# Mutating a Minibinder Against TsaE

The target is tRNA threonylcarbamoyladenosine biosynthesis protein TsaE from the Parcubacteria group, possibly a single domain of it.

Target sequence: MKTTSKSLLETERFVSRVLNQIKPSRGNSAAILALSGNLGSGKTAFTKILAKKLKITETVNSPTFVIMKKYLTHDSVFKTLIHIDAYRLDSPQELEKLGWLELLSNPKNLIVVEWAEKIVEILPDTALWICFEFVNENTRKLELRIKN

Starting binder sequence: HIDPLLKLFFKAFKIEFSQLTEEKYPGAKVAESLTYKAEKKGDDYIVTINYILLGKTYENVPGGIVDRKNERFYIFLDNNIALPTKEELLEIVQ

Folding the sequences together gives this model.
Amino acid sequence: MKTTSKSLLETERFVSRVLNQIKPSRGNSAAILALSGNLGSGKTAFTKILAKKLKITETVNSPTFVIMKKYLTHDSVFKTLIHIDAYRLDSPQELEKLGWLELLSNPKNLIVVEWAEKIVEILPDTALWICFEFVNENTRKLELRIKN
Amino acid sequence: HIDPLLKLFFKAFKIEFSQLTEEKYPGAKVAESLTYKAEKKGDDYIVTINYILLGKTYENVPGGIVDRKNERFYIFLDNNIALPTKEELLEIVQ
């Protein structure tokens, strides 16, 4: 699934398509969205739109020191959104110290990881990769990668 | 007696937690009841806290992890996990 987004509406449609793809596929584990792309590529906008669609009432911000925040949702499928920014991590093993396996084992969790390339070795094969590319001030490319 | 890294951690924690709770509940004075326990687990201190907020007692609440070997600090606040550096913690306690 590829799109070139030139508006917030087009990005909202992409978020809806991603949600529709991951909700029916639930097993006994969390759903994971792995976000990759440079600063300014649209990852934060994607996450804010996702939070809105999950009916999260709390403001979605990323303070400089915070690496993980859990949000309660009012969604029927995903009860918790877990936003992880892996930028400050020295190794994936730091997330294991913080209870990563427990987070993965809960199918009501939706986990969104920014800088996901820093923790590739602990991401399950079921993780959905979304690649963001800055094109110009008004244009982003968004691509959902499908495992081979 | 007390590991300096753990002392630094708790001083910074107390400041941040007091600020957070006062923003949510003006007049709250959690610092007056705030205590901690630290259990050594390998090179880590596992920190839990106890406090009273609005007349209710909270005990054994996860407060964070202090990795002594690598001097890394994980602060657990309000469903957040923060990863400040030692220098950033020192700035908080000044």

All structures and binding effects here are computed rather than measured, so they may be mistaken.

Trial 1. It seems from the prediction that the D44E/R72L variant binds far less strongly than the starting design, which remains the incumbent. In that design, binder D44 forms a salt bridge with target K97, while binder R72 pairs with target D90 and E94 and hydrogen-bonds to the backbone of target R88. The variant cannot be placed reliably on the target. Glutamate keeps the charge at 44, so removing the positive charge beside two target acids is the likelier cause.

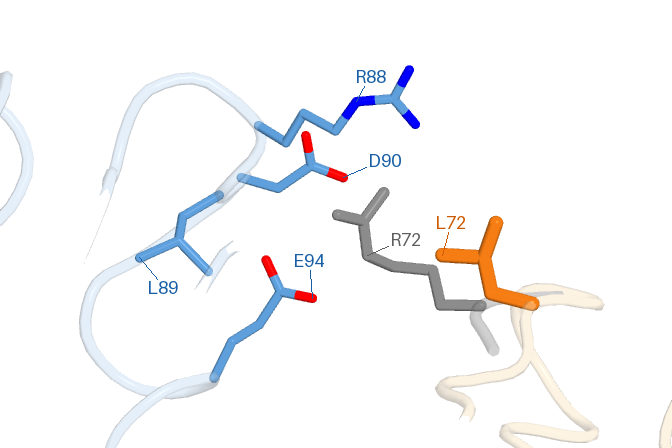
R72L laid onto the earlier design's pose near target R88, L89, D90 and E94, with the old side chain gray, the new one orange and target residues blue. Each close-up shows one of several predicted models, with close polar atoms joined by dashes; only those that persist from model to model count as bonds in the text.

Trial 2. The predicted outcome of R72K/P84Y is a gain in binding, and both mutations pass into the new incumbent. Binder K72 keeps the salt bridges to target D90 and E94, though it gives up arginine's hydrogen bond to the target backbone. Binder Y84 lies against target F65, as proline did, and binder Y74 now reaches target I67. An aromatic ring may suit F65 better, but neither mutation is tested alone.

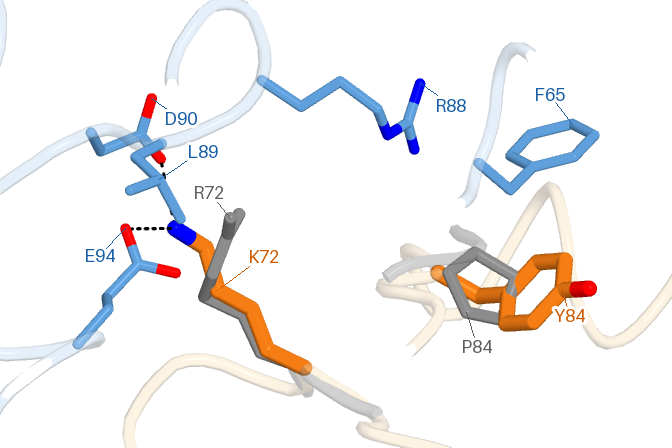
R72K and P84Y with target F65, R88, L89, D90 and E94.

Trial 3. Versus the incumbent, the N70K/I75L variant is predicted to be about an equally good binder, and it is not adopted. Neither original residue has a lasting contact with the target. The new lysine only grazes target S91, and the leucine stays out of contact, as befits positions outside the main interface.

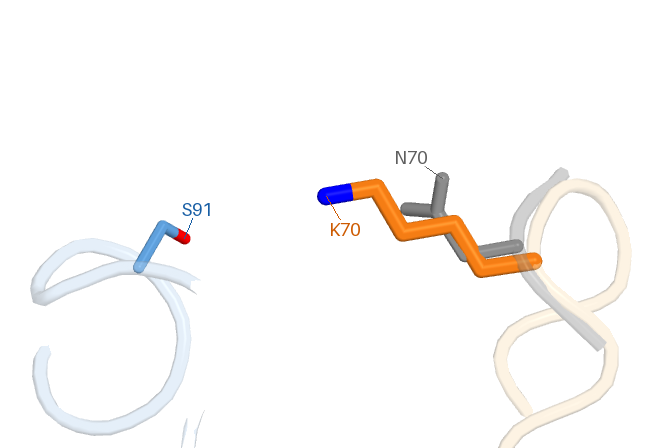
N70K with target S91.

Trial 4. Modelled binding under K72Q/F76Y/N80D/E88Y is severely impaired, and the incumbent stands. No dependable structure of the complex emerges. The mutations remove the charges that link binder K72 to target D90 and E94, and binder E88 to target R88. They also add a hydroxyl to the ring touching target L98 and an acid beside target V66 and K69. The lost charges are plausible causes, but the effects cannot be separated.

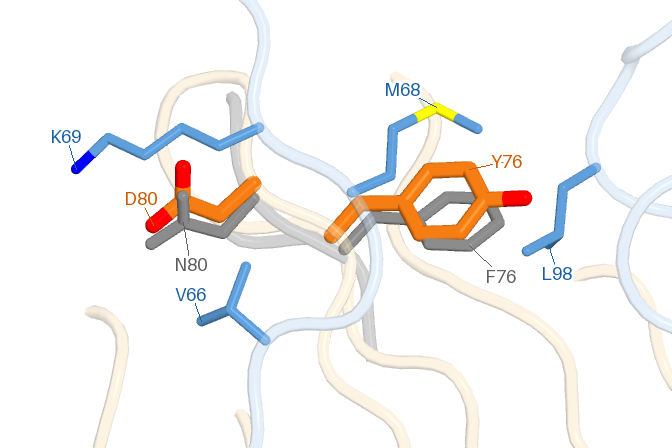
N80D and F76Y with target V66, M68, K69 and L98.

Trial 5. The D67A/K72W variant seems, as modelled, to bind much less strongly than the incumbent and is discarded. Binder A67 merely brushes target K97, where aspartate made a salt bridge, and binder I65 also loses that lysine. Binder W72 finds no stable contact to replace the bridges to target D90 and E94. These charged target residues apparently favor opposite charges over nonpolar groups.

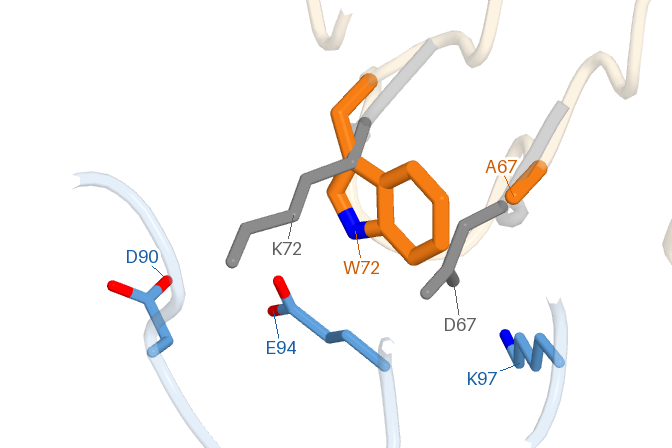
K72W and D67A with target D90, E94 and K97.

Trial 6. The computed outcome of N79S/I81Y/Y84I/E88D is a large loss of binding, so the incumbent stays. Backbone hydrogen bonds survive at binder positions 79 and 81, but Y81 trades packing against target I67 for contact and a hydrogen bond with target K70. Binder I84 meets target F65 without an aromatic ring. Target R88 loses both its salt bridge to binder position 88 and its packing against binder L83. Backbone pairing alone appears insufficient when the side chains fit less well.

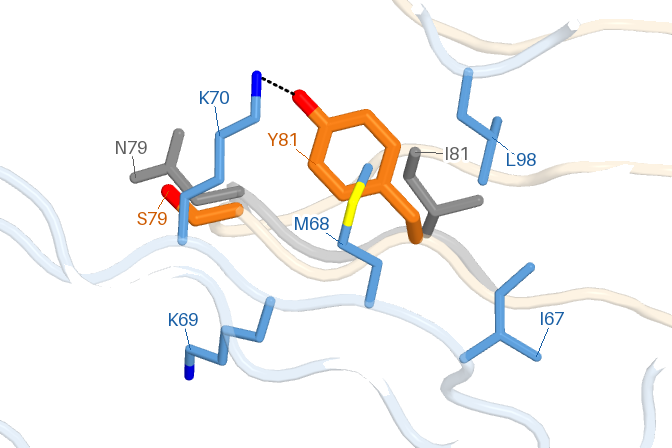
I81Y and N79S with target I67, M68, K69, K70 and L98.

Trial 7. Against the incumbent, L83Q/T85A is expected to be by far the weaker binder and is dropped. Its position on the target is uncertain, so only the old contacts offer guidance. Binder L83 rests against target I67 and R88, whereas binder T85 hardly reaches that arginine. A polar amide in place of the well-packed leucine is therefore the more probable source of the loss.

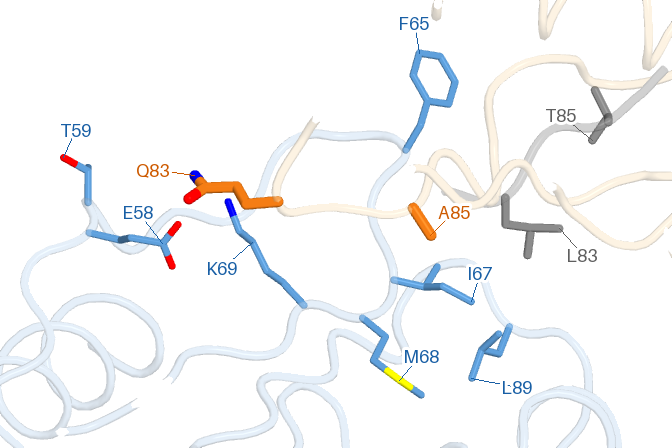
L83Q and T85A laid onto the earlier design's pose, with target residues including F65, I67 and L89.

Trial 8. Predicted binding under T57P/K72R is essentially preserved, and the incumbent keeps T57 and K72. Binder position 57 makes no regular target contact in either form. The restored arginine bridges to target D90 and E94 and regains its bond to the backbone of target R88. Either positive residue seems adequate, which hints that P84Y supplies the gain in trial 2.

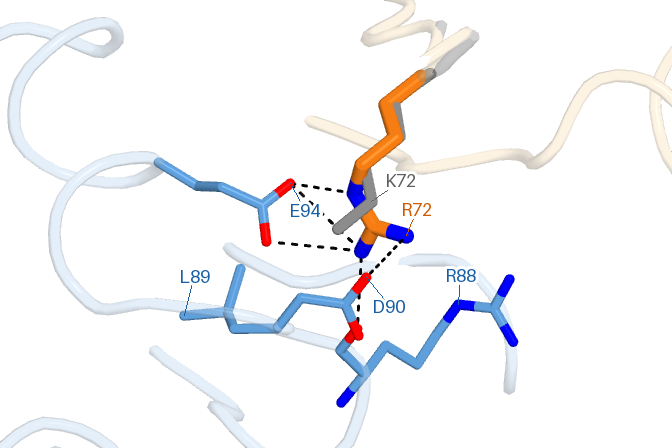
K72R with target R88, L89, D90 and E94.

Trial 9. It seems from the model that H1N/Q19K/T21I/N80Q binds more strongly than the incumbent, and all four mutations are carried forward. Of these positions, only 80 is at the interface, where glutamine touches target V66 and K69 as asparagine did. Neighboring binder N79 gains packing against target K69 and hydrogen bonds to target E58 and the K70 backbone. The longer amide may adjust this segment, although the other three mutations could contribute indirectly.

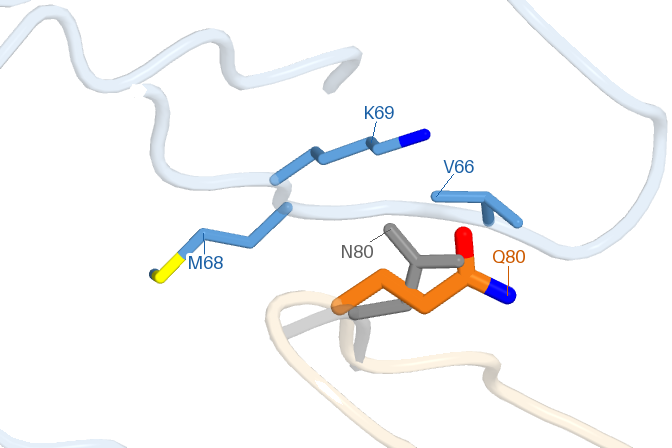
N80Q with target V66, M68 and K69.

Trial 10. The expected outcome of Q80V/I81T/L83E/Y84F is a loss of binding, leaving the incumbent in place. Binder V80 and F84 retain their predecessors' partners, but T81 no longer packs against target M68, and binder N79 loses its bond to target E58. Binder E83 gains a salt bridge with target R88 while sitting close to the like charge of target E94. Repulsion and reduced nonpolar packing may outweigh the new bridge.

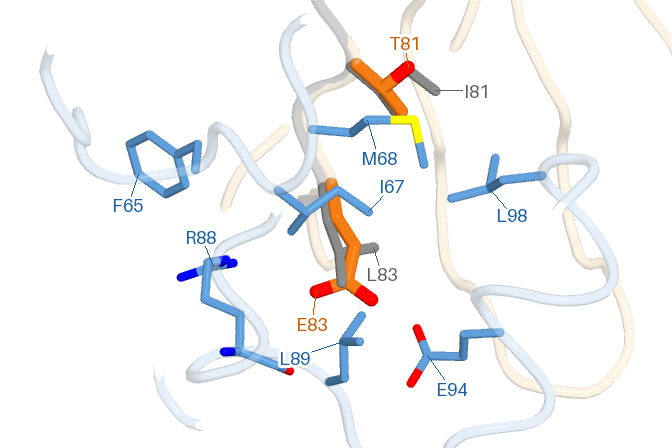
I81T and L83E with target residues including I67, M68, R88 and E94.

Trial 11. Versus the incumbent, D44F/A82V is predicted to be the weaker binder and is set aside. Binder F44 leans on target K97 but cannot form aspartate's salt bridge, while binder V82 touches target F65 just as alanine did. Packing also lapses between binder I65 and target K97, and between binder Y74 and target E94. The contacts point toward position 44 without clearing the valine.

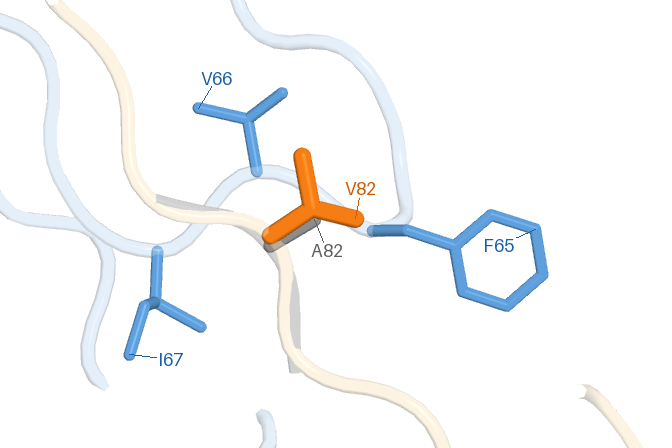
A82V with target F65, V66 and I67.

Trial 12. Computed binding under Y74Q/L83I is impaired, and neither mutation is kept. Binder Y74 spans target I67, E94 and L98 and hydrogen-bonds to E94. Glutamine bonds to that glutamate's backbone but packs only against L98. Binder I83 keeps leucine's contacts and adds one with target E94. The missing ring is the more evident explanation, though isoleucine's different branching may also matter.

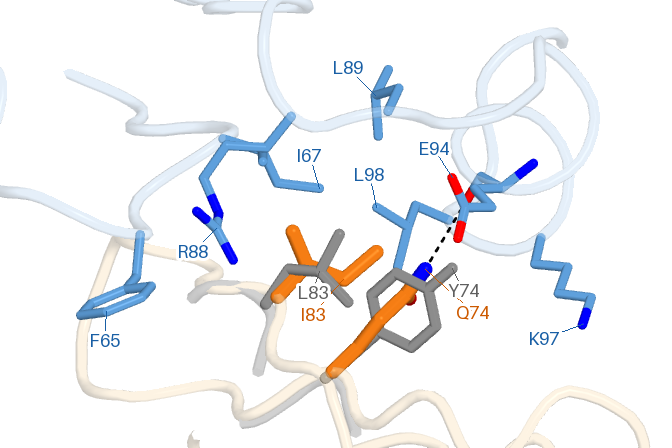
L83I and Y74Q with target residues including I67, R88, E94 and L98.

Trial 13. The D44P/D67Q/I81V/L83A variant appears in the prediction to bind less strongly than the incumbent, which is retained. Both salt bridges to target K97 disappear, although binder Q67 still touches it. Binder V81 preserves isoleucine's contacts, while the small A83 keeps its backbone bonds but stops packing against target R88. Binder D78 gains a bridge to target K69 beside the like charge of target E58, apparently too little compensation.

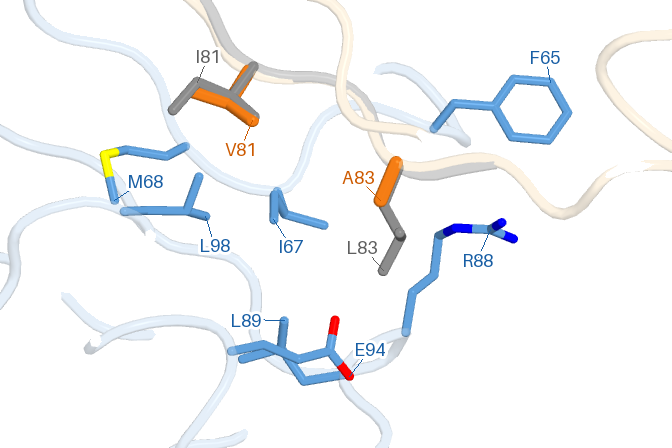
I81V and L83A with target residues including F65, I67, M68, R88 and L98.

Trial 14. The modelled outcome of D44W/K72N is a loss of binding, so the incumbent is unchanged. Binder W44 lies against target K97, which loses its salt bridges to binder positions 44 and 67 and its contact with binder I65. The short, neutral binder N72 scarcely reaches target E94 and does not engage D90. As in trial 5, neutral replacements seem poor substitutes for complementary charges.

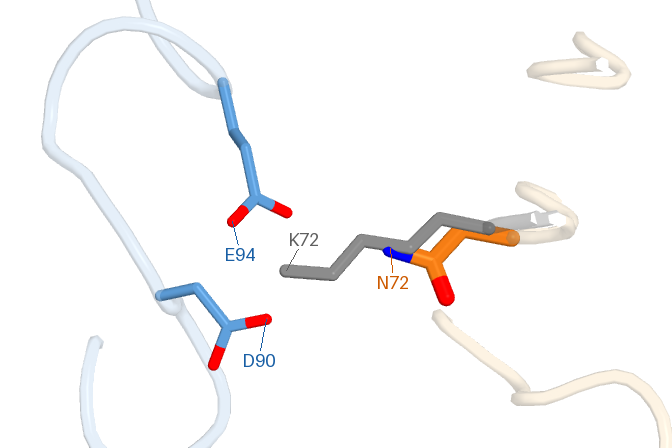
K72N with target D90 and E94.

Trial 15. Compared with the incumbent, N1H/G63A is expected to bind about equally well, and it is not taken up. Neither position has a persistent target contact before or after. Binder N79 nevertheless loses the contacts it acquires in trial 9. Since the prediction hardly moves, those contacts are a doubtful explanation for that earlier gain.

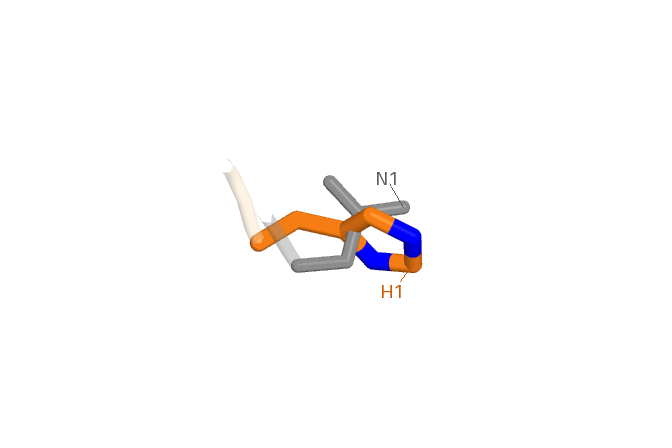
N1H, with no target residue near enough to be drawn.

Trial 16. Predicted binding under K72R/N79D/L83D/E88D is greatly impaired, and the variant is rejected. Binder R72 and D88 maintain the salt bridges at their positions, while D79 keeps only its backbone pairing with target K70. Binder D83 exchanges packing against target R88 for a salt bridge, but places negative charge near target E94. This echoes trial 10 and suggests that an acid suits position 83 poorly, despite the nearby arginine.

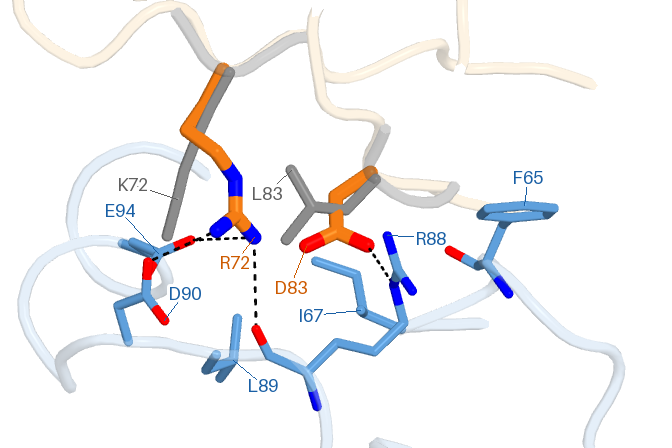
L83D and K72R with target residues including I67, R88, D90 and E94.

Trial 17. It seems from the computation that Y74Q/Y84L binds far less strongly than the incumbent, which again stands. Binder Q74 once more lacks tyrosine's packing against target I67 and E94, and binder L84 still touches target F65. The loss exceeds that of trial 12, which shares Y74Q but keeps Y84. This suggests a preference for an aromatic ring at 84, although the two variants also differ at 83.

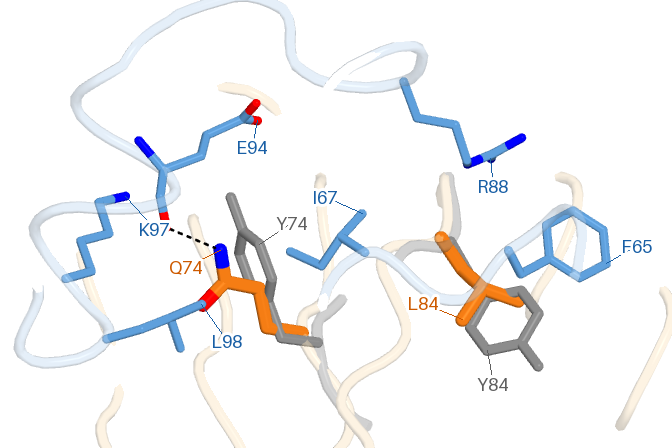
Y74Q and Y84L with target residues including F65, I67, E94 and L98.

Trial 18. The predicted outcome of D44E/Y74W/F76L/L83F is a loss of binding, and the incumbent holds. Binder E44 and F83 reproduce the old contacts. Binder W74 reaches target L89 but gives up target I67 and the hydrogen bond to target E94, and binder L76 falls short of target L98. Binder I65 and D67 also lose target K97. Individually conservative mutations may thus add up to a poorer fit.

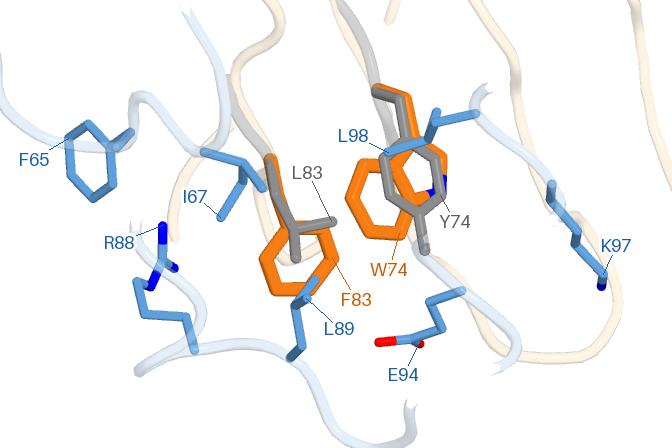
L83F and Y74W with target residues including I67, R88, L89, E94 and L98.

The best design overall is the incumbent from trial 9. It carries H1N/Q19K/T21I/R72K/N80Q/P84Y and is predicted to bind far better than the starting design, through a confidently modelled interface.

Final binder sequence: NIDPLLKLFFKAFKIEFSKLIEEKYPGAKVAESLTYKAEKKGDDYIVTINYILLGKTYENVPGGIVDRKNEKFYIFLDNQIALYTKEELLEIVQ

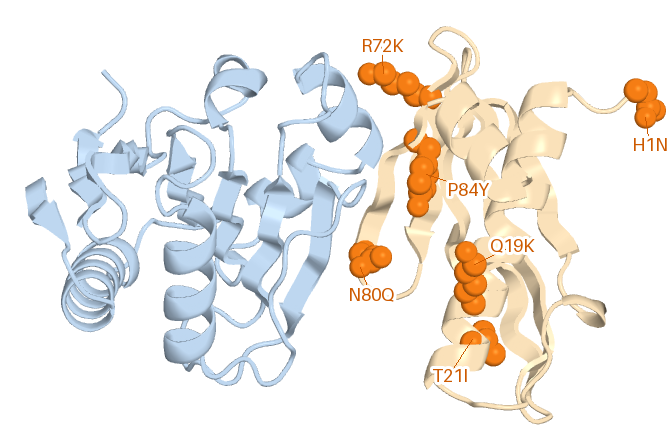
The whole final complex, with the target pale blue, the binder pale orange and side chains that differ from the start as orange spheres.

The predictions favor a binder whose backbone, at positions 79, 81 and 83, pairs with target F65, I67, M68 and K70, supported by closely fitting nonpolar side chains. Binder I81 covers target I67, M68 and L98, and binder L83 lies against target I67 and R88. Aromatic residues appear to complete this surface: binder Y74 against target I67, E94 and L98, binder F76 against target L98, and binder Y84 against target F65. The best design also has glutamine at 80, beside target V66 and K69, though its separate contribution is unknown.

Around this center, the predictions favor complementary charges: acids at binder 44 and 67 for target K97, lysine or arginine at binder 72 for target D90 and E94, and glutamate at binder 88 for target R88. Because every trial combines mutations, each preference is an inference. On that evidence, the changes to avoid are neutralizing these charges, removing the rings at binder 74, 76 or 84, and placing polar residues at binder 81 or 83, including an acid at 83 next to target E94.